The surface covered by the binder lay mostly on helices, bordered by strand and loop residues, and mixed nonpolar side chains with charged ones. It belonged to a bacterial protein containing a methylated-DNA-[protein]-cysteine S-methyltransferase DNA binding domain. The binder was a nanobody (VHH). All structures and binding outcomes here were computed predictions, and none was measured at the bench.

Target sequence: MIKKLEKDFADMPAGAKMLIATPMIIDEYIRHIPKGKSGSLATMRRDLANEYGAEYTCPVTSGIFLRIVSEAAHEQIEKRVALNKVAPFWRVIDSQSKLIKKLSFGEAFVQQQRKKEGLDL

Starting nanobody: QLQLVESGGGLVQAGGSMRLSCAASGSITDDYVGWHRQAPGKQRELVAAIYDVYLMGDDSVKGRFTISRDNTKNTVYLQMNSLKVEDTAVYYCARLSLDELPSEYWGQGTQVTVSS

A model of the two together, with the target as the first chain:
């Protein structure tokens, strides 16, 4: 969903096109990150804006919806879905992010998966 | 200005059930809505959230609390079962509106007290 800003919003000027990245859009984006590669909330927002022909991706909804996607993916892992079948959210949630501390299942899972894939040096 | 009103809180015995309601003054069909709680001396924490077909719940309430939405009444519910003393908190409804600008709206809260 692309919105044209009527007034300034965060660091985004009035008149800019802003993508509202839904949980489905974010889930699909994450699933295309291969093992051993990583991004961040910032790179995801930039890549999605470019893909959808927007100038920005909303920072507020991106953080909230990345969390909801991550929580849903971890629930699938708890139901014994194979790691290669779930959205690999650990590839876009770095160890220094505020988001990692908000995850209901704790940050150790993310840190462990990132270490296994060589993402945090 | 969109308004959110929580209701349904009160006193309940441990093991009991309670349903909270969050009534919005406008449509919530395309919105993220979450229930949060704040116990004395603790930070506010997300309990459950709903957006479209996505549901999210905290591990501490997993299997006991259920979030649902009635778009015809612009209302989100939190069904709380098997209540424990540690569920005692002020429960807040929060809405992220996506209509014009993404904006967070909070209700005033409803007290839930679980007695042993």

Residues were numbered sequentially along each chain, without an antibody numbering scheme. Every mutation was in the binder, and each variant was made from the running best and compared with it. The first running best was the starting nanobody, which could not be placed reliably on the target.

## Variant 1: L96Y+L98I+P102S

With L96Y+L98I+P102S in CDR3, the binder was predicted to bind less avidly. Its position was uncertain both before and after, so contacts could not explain the decline, and no single mutation could be blamed. The start remained the running best.

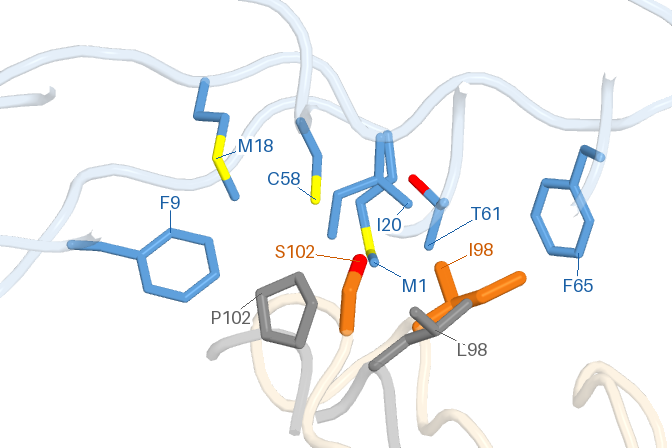
L98I and P102S near target M1, F9, M18, I20, C58, T61 and F65, with old side chains in gray, new ones in orange and target residues in blue. Dashes in these pictures mark polar contacts in a single prediction; the description keeps to bonds found in a majority of the models.

## Variant 2: Y54R+E100D+P102A

Next came Y54R+E100D+P102A, which hurt predicted binding. The set replaced a CDR2 aromatic ring with a positive charge, and in CDR3 it shortened an acidic side chain and removed a proline. No dependable binding mode emerged to show which change mattered, and all three were dropped.

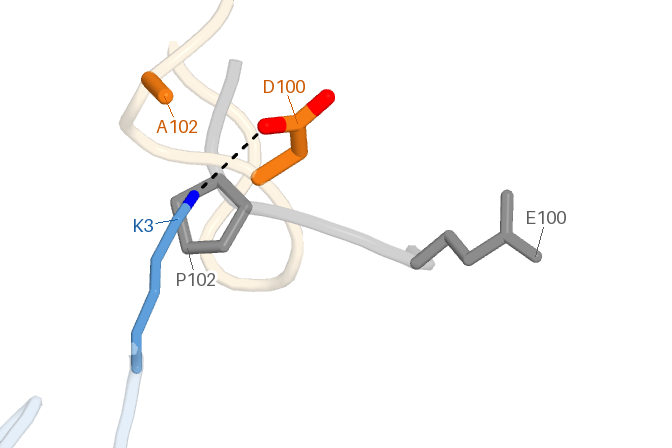
P102A and E100D near target K3, with the old binder laid onto the new pose.

## Variant 3: Y54D+E104R

When Y54D+E104R was modeled, the complex was destabilized. CDR2 gained an acid in place of its tyrosine, while a CDR3 charge was reversed. The placement was still too doubtful for contacts to be read, and the pair was not kept.

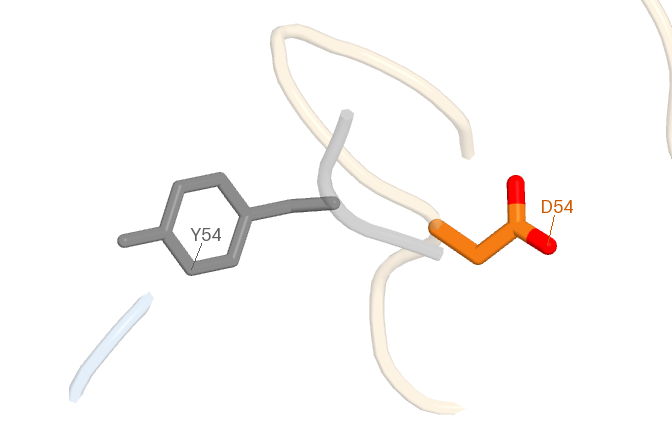
Y54D, with the old binder laid onto the new pose and no target residue close enough to draw.

## Variant 4: Y54R

Once Y54R alone was in the sequence, predicted affinity was lower. This CDR2 mutation was therefore unfavorable even without its partners from variant 2, although the unresolved interface offered no structural reason. The tyrosine stayed.

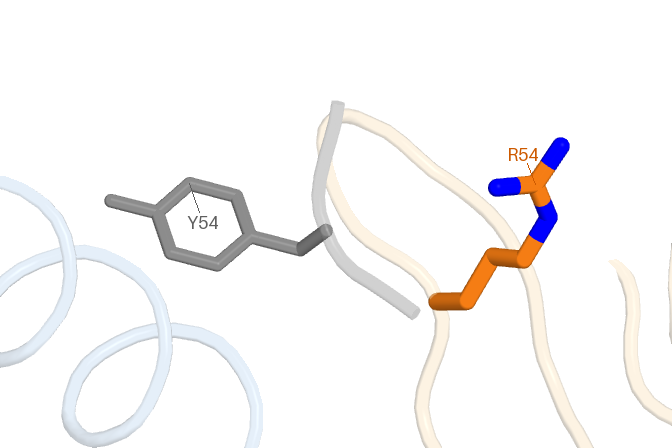
Y54R, with the old binder superimposed on the new pose and no target residue within drawing range.

## Variant 5: Y54L

With Y54L, the binder was expected to hold the target less tightly. Again there were no trustworthy contacts. Since leucine was nonpolar and still fell short, the position may have needed tyrosine's ring or hydroxyl as well as hydrophobic bulk. The running best was unchanged.

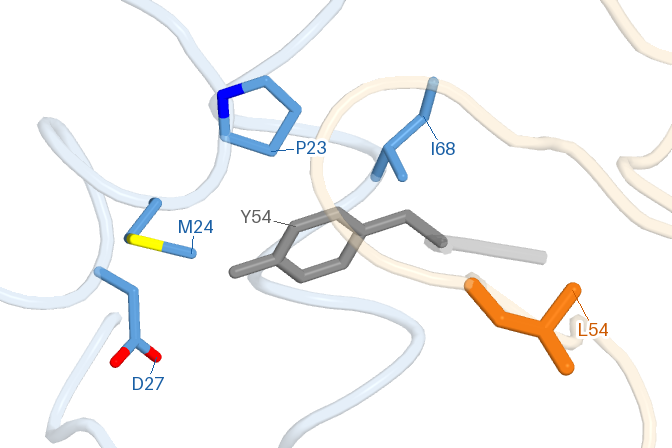
Y54L beside target P23, M24, D27 and I68.

## Variant 6: P102L

The next mutation, P102L in CDR3, helped predicted binding greatly. The previously unsettled binder took a well-defined position, with its L102 against target F9, V60 and T61. Leucine suited this largely nonpolar patch, and replacing proline may also have freed the loop backbone. Serine and alanine had brought no such rescue, but both had come with other mutations, so the two explanations could not be separated. This variant became the running best.

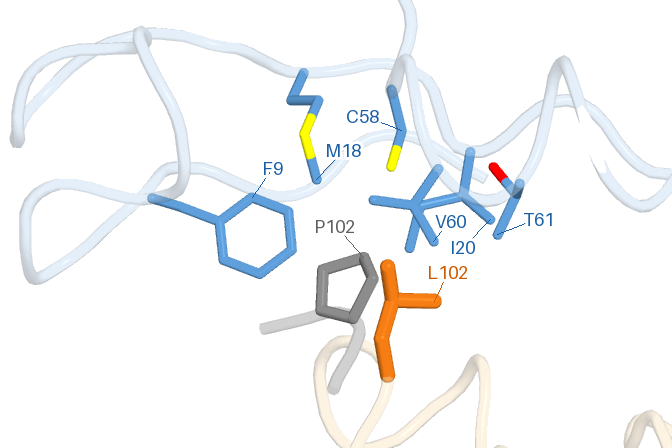
P102L among target F9, M18, I20, C58, V60 and T61.

## Variant 7: L55T

When L55T was modeled in CDR2, the complex was stabilized. The leucine had only grazed target I68, E71 and A72, and the threonine brushed the same residues along with E75. A smaller, polar side chain plausibly suited a spot beside glutamates where leucine buried little surface. L55T was carried forward.

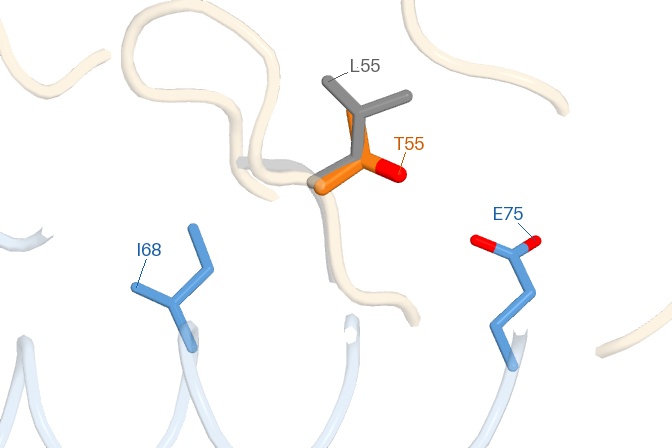
L55T next to target I68 and E75.

## Variant 8: M56K

Once M56K was in CDR2, computed affinity was far lower. The methionine had rested against target R67, I68 and E71, whereas the lysine variant could no longer be placed with confidence. Lysine might have paired with target E71, but the cost of bringing a charge against I68 and close to R67 probably outweighed that. The methionine was retained.

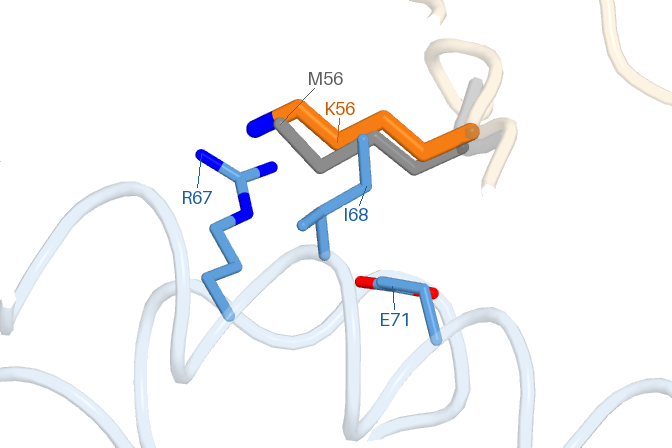
M56K facing target R67, I68 and E71.

## Variant 9: D99S

With D99S in CDR3, the binder was predicted to bind much as before. Aspartate and serine each made a backbone hydrogen bond with target K3, suggesting that the side chain mattered little in this background. The running best kept D99.

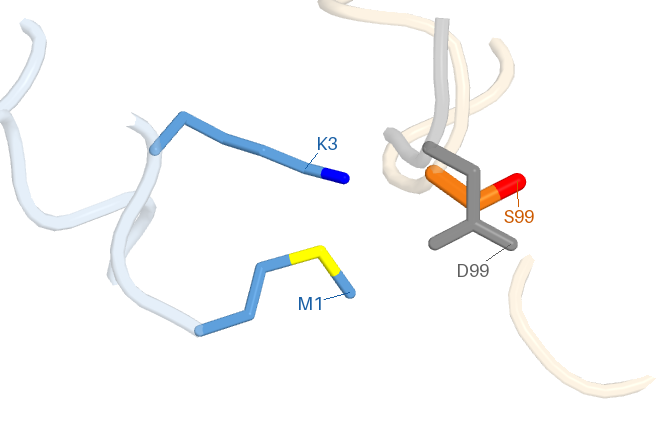
D99S near target M1 and K3.

## Variant 10: Y32R

In CDR1, Y32R hurt predicted binding severely. The tyrosine had lain against target I64 and F65, and with arginine the binder lost its defined placement. A flexible, charged side chain was probably a poor substitute for an aromatic ring on this hydrophobic stretch of helix. The mutation was discarded.

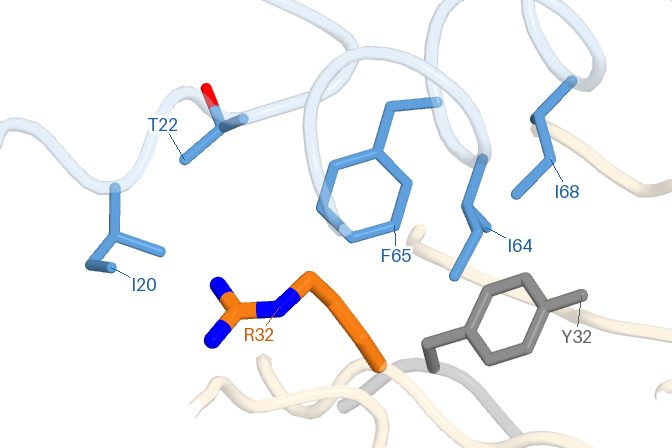
Y32R with target I20, T22, I64, F65 and I68.

## Variant 11: L98V

When L98V was modeled in CDR3, the complex was less stable. Leucine had contacted target I20 and F65, and valine kept both while also reaching target M1. The contacts alone thus did not explain the loss, though the shorter, beta-branched side chain may have filled the space less well. L98 stayed.

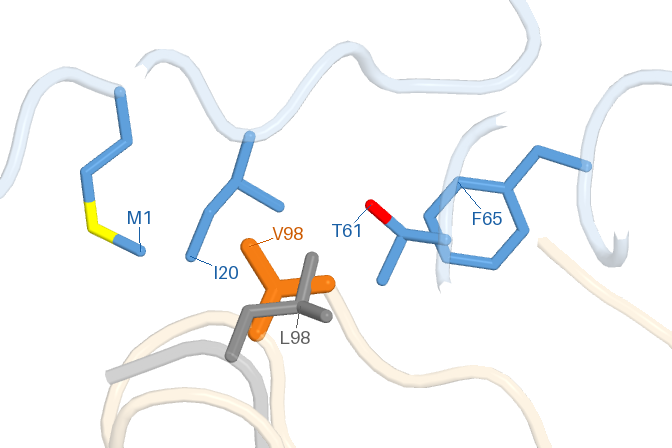
L98V among target M1, I20, T61 and F65.

## Variant 12: L102Y

Once L102Y was in the sequence, predicted affinity fell sharply. Tyrosine met target F9, V60 and T61 just as leucine had, and binder L101 gained a contact with target M18. No lost contact accounted for the drop. One possibility was that the large, rigid ring strained the fit of CDR3. The running best kept its leucine.

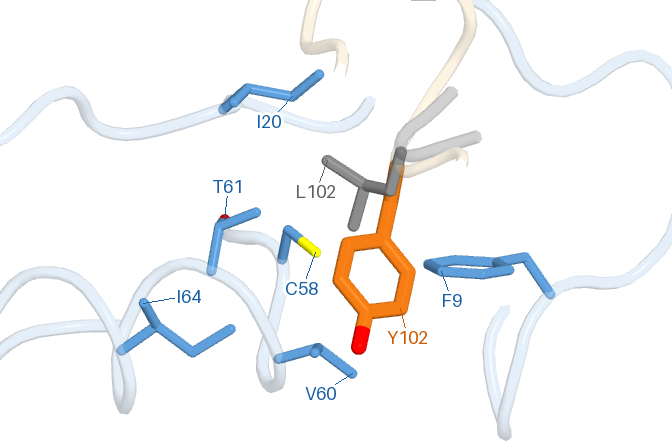
L102Y beside target F9, I20, C58, V60, T61 and I64.

## Variant 13: Y51M+G57A+L102I

With Y51M+G57A+L102I, the binder was predicted to bind more avidly. In CDR2, Y51 had touched target T22 and P23, while M51 lay against P23 and F65, a nonpolar setting suited to methionine. Binder G57 had skimmed target S104, whereas A57 made a backbone hydrogen bond with target E75. In CDR3, I102 kept the leucine's partners and added target I20 and C58.

Elsewhere, binder L96 gained contact with target F65, and binder L98 formed a backbone hydrogen bond with target K3. Against this, binder M56 lost target R67, and binder D59 came near the like charge of target E78. The balance may have reflected better hydrophobic packing, but no one mutation could be credited. All three entered the running best.

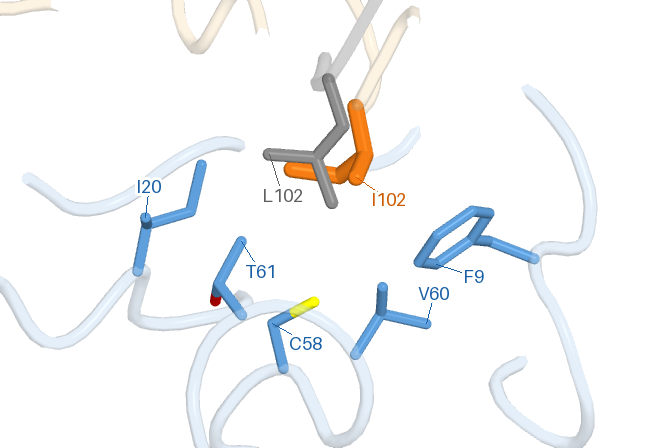
L102I among target F9, I20, C58, V60 and T61.

## Variant 14: D58T+I102K

The pair D58T+I102K helped predicted binding. In CDR2, D58 had made glancing contact with target S104, and T58 lightly touched both R67 and S104. Binder K102 gave up the whole patch that isoleucine had covered and found no consistent partner.

The surrounding interface shifted as well. Binder Y54 reached target A72, binder M56 regained target R67, and the binder's framework K62 hydrogen-bonded to target S104. The likely repulsion between binder D59 and target E78 disappeared, as did the bond from binder A57 to target E75 and the contact of binder L98 with target F65. A less negative binder may have settled more easily beside the target's glutamates, but neither mutation was tested alone. Both were carried forward.

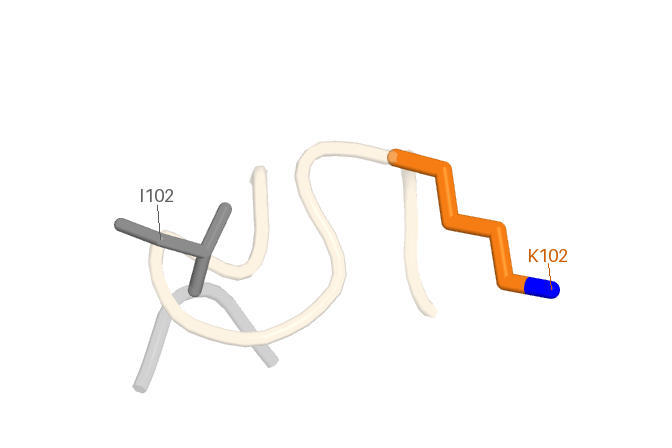
I102K, with the old binder laid onto the new pose and no target residue near enough to draw.

## Variant 15: Y32F

When Y32F was modeled, the complex was strongly destabilized. The CDR1 tyrosine had covered target I64 and F65, and removing only its hydroxyl left the binder without a reliable placement. No hydrogen bond from that hydroxyl to the target had been seen, so the contacts did not explain this. Together with Y32R, the result suggested a need for tyrosine specifically, perhaps to help shape the binder's own loops. Y32 was kept.

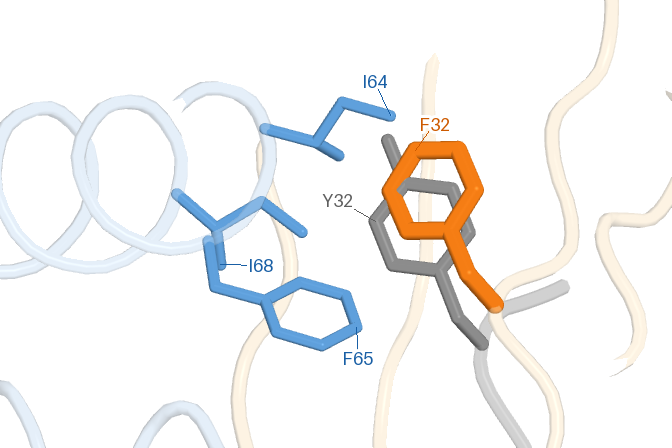
Y32F beside target I64, F65 and I68.

## Variant 16: T55I

Once T55I was in CDR2, expected affinity was lower. Both side chains made only light contact with target I68, A72 and E75. Elsewhere, however, binder Y54 lost target A72, binder K62 lost its hydrogen bond to target S104, and binder L101 lost target V60. As with leucine earlier, a larger nonpolar residue seemed to suit this position less than threonine did. The mutation was dropped.

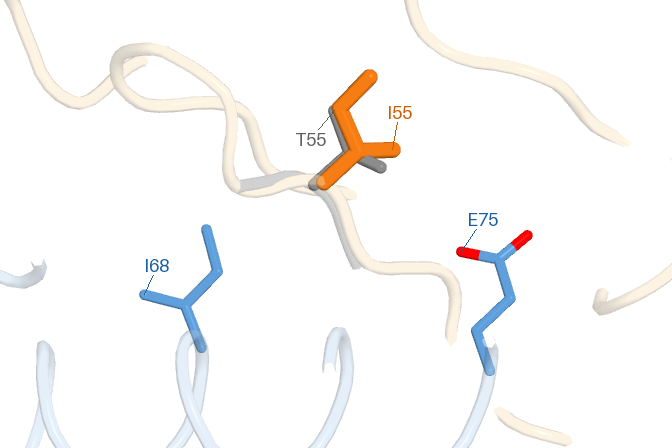
T55I alongside target I68 and E75.

## The overall best

Variant 14 was the best of the series, with a confidently modeled interface and far better predicted binding than the start. It differed from the start by Y51M+L55T+G57A+D58T+P102K.

Final nanobody: QLQLVESGGGLVQAGGSMRLSCAASGSITDDYVGWHRQAPGKQRELVAAIMDVYTMATDSVKGRFTISRDNTKNTVYLQMNSLKVEDTAVYYCARLSLDELKSEYWGQGTQVTVSS

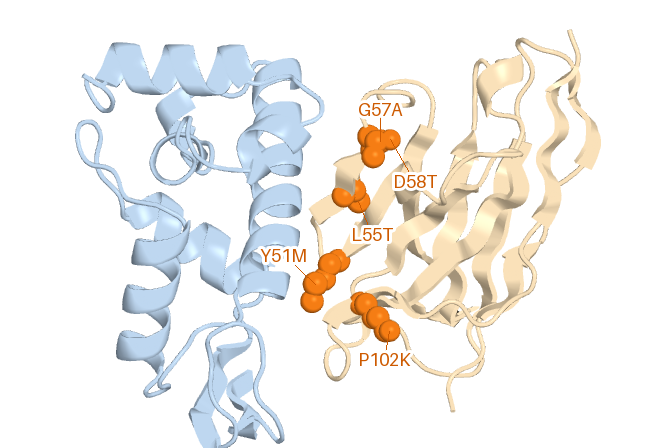
The whole final complex, with the target in pale blue, the binder in pale orange and the side chains that differ from the start as orange spheres.

## What the predictions favored

The predictions favored aromatic and nonpolar side chains over the target's hydrophobic helical surface. Binder Y32 and L96 covered target I64 and F65, binder M51 met target P23 and F65, and binder M56 lay along target R67, I68 and E71. Binder Y54 spanned target P23, M24, D27, I68, V69 and A72 and hydrogen-bonded to D27. Nearby, binder L98 contacted target M1 and I20, and binder L101 contacted target F9, C58 and V60, though L101 itself was never varied.

Polar contacts completed the modeled interface. Binder K62 formed a salt bridge with target E78 and a hydrogen bond with target S104, which binder D59 also touched. Target K3 made a backbone hydrogen bond with binder L98 and a salt bridge with binder D99, although serine had served about as well at 99 in an earlier background.

On the binder, the predictions favored tyrosine at 32 and 54, methionine at 56, leucine at 98 and a small polar threonine at 55. They disfavored arginine or even phenylalanine at 32, arginine or leucine at 54, lysine at 56, valine at 98 and larger aliphatic residues at 55. At 102, leucine was much preferred to proline or tyrosine, while isoleucine and lysine each appeared in improved combinations. That position seemed best served by a sizeable side chain without a ring, and in the best design it needed no steady contact with the target.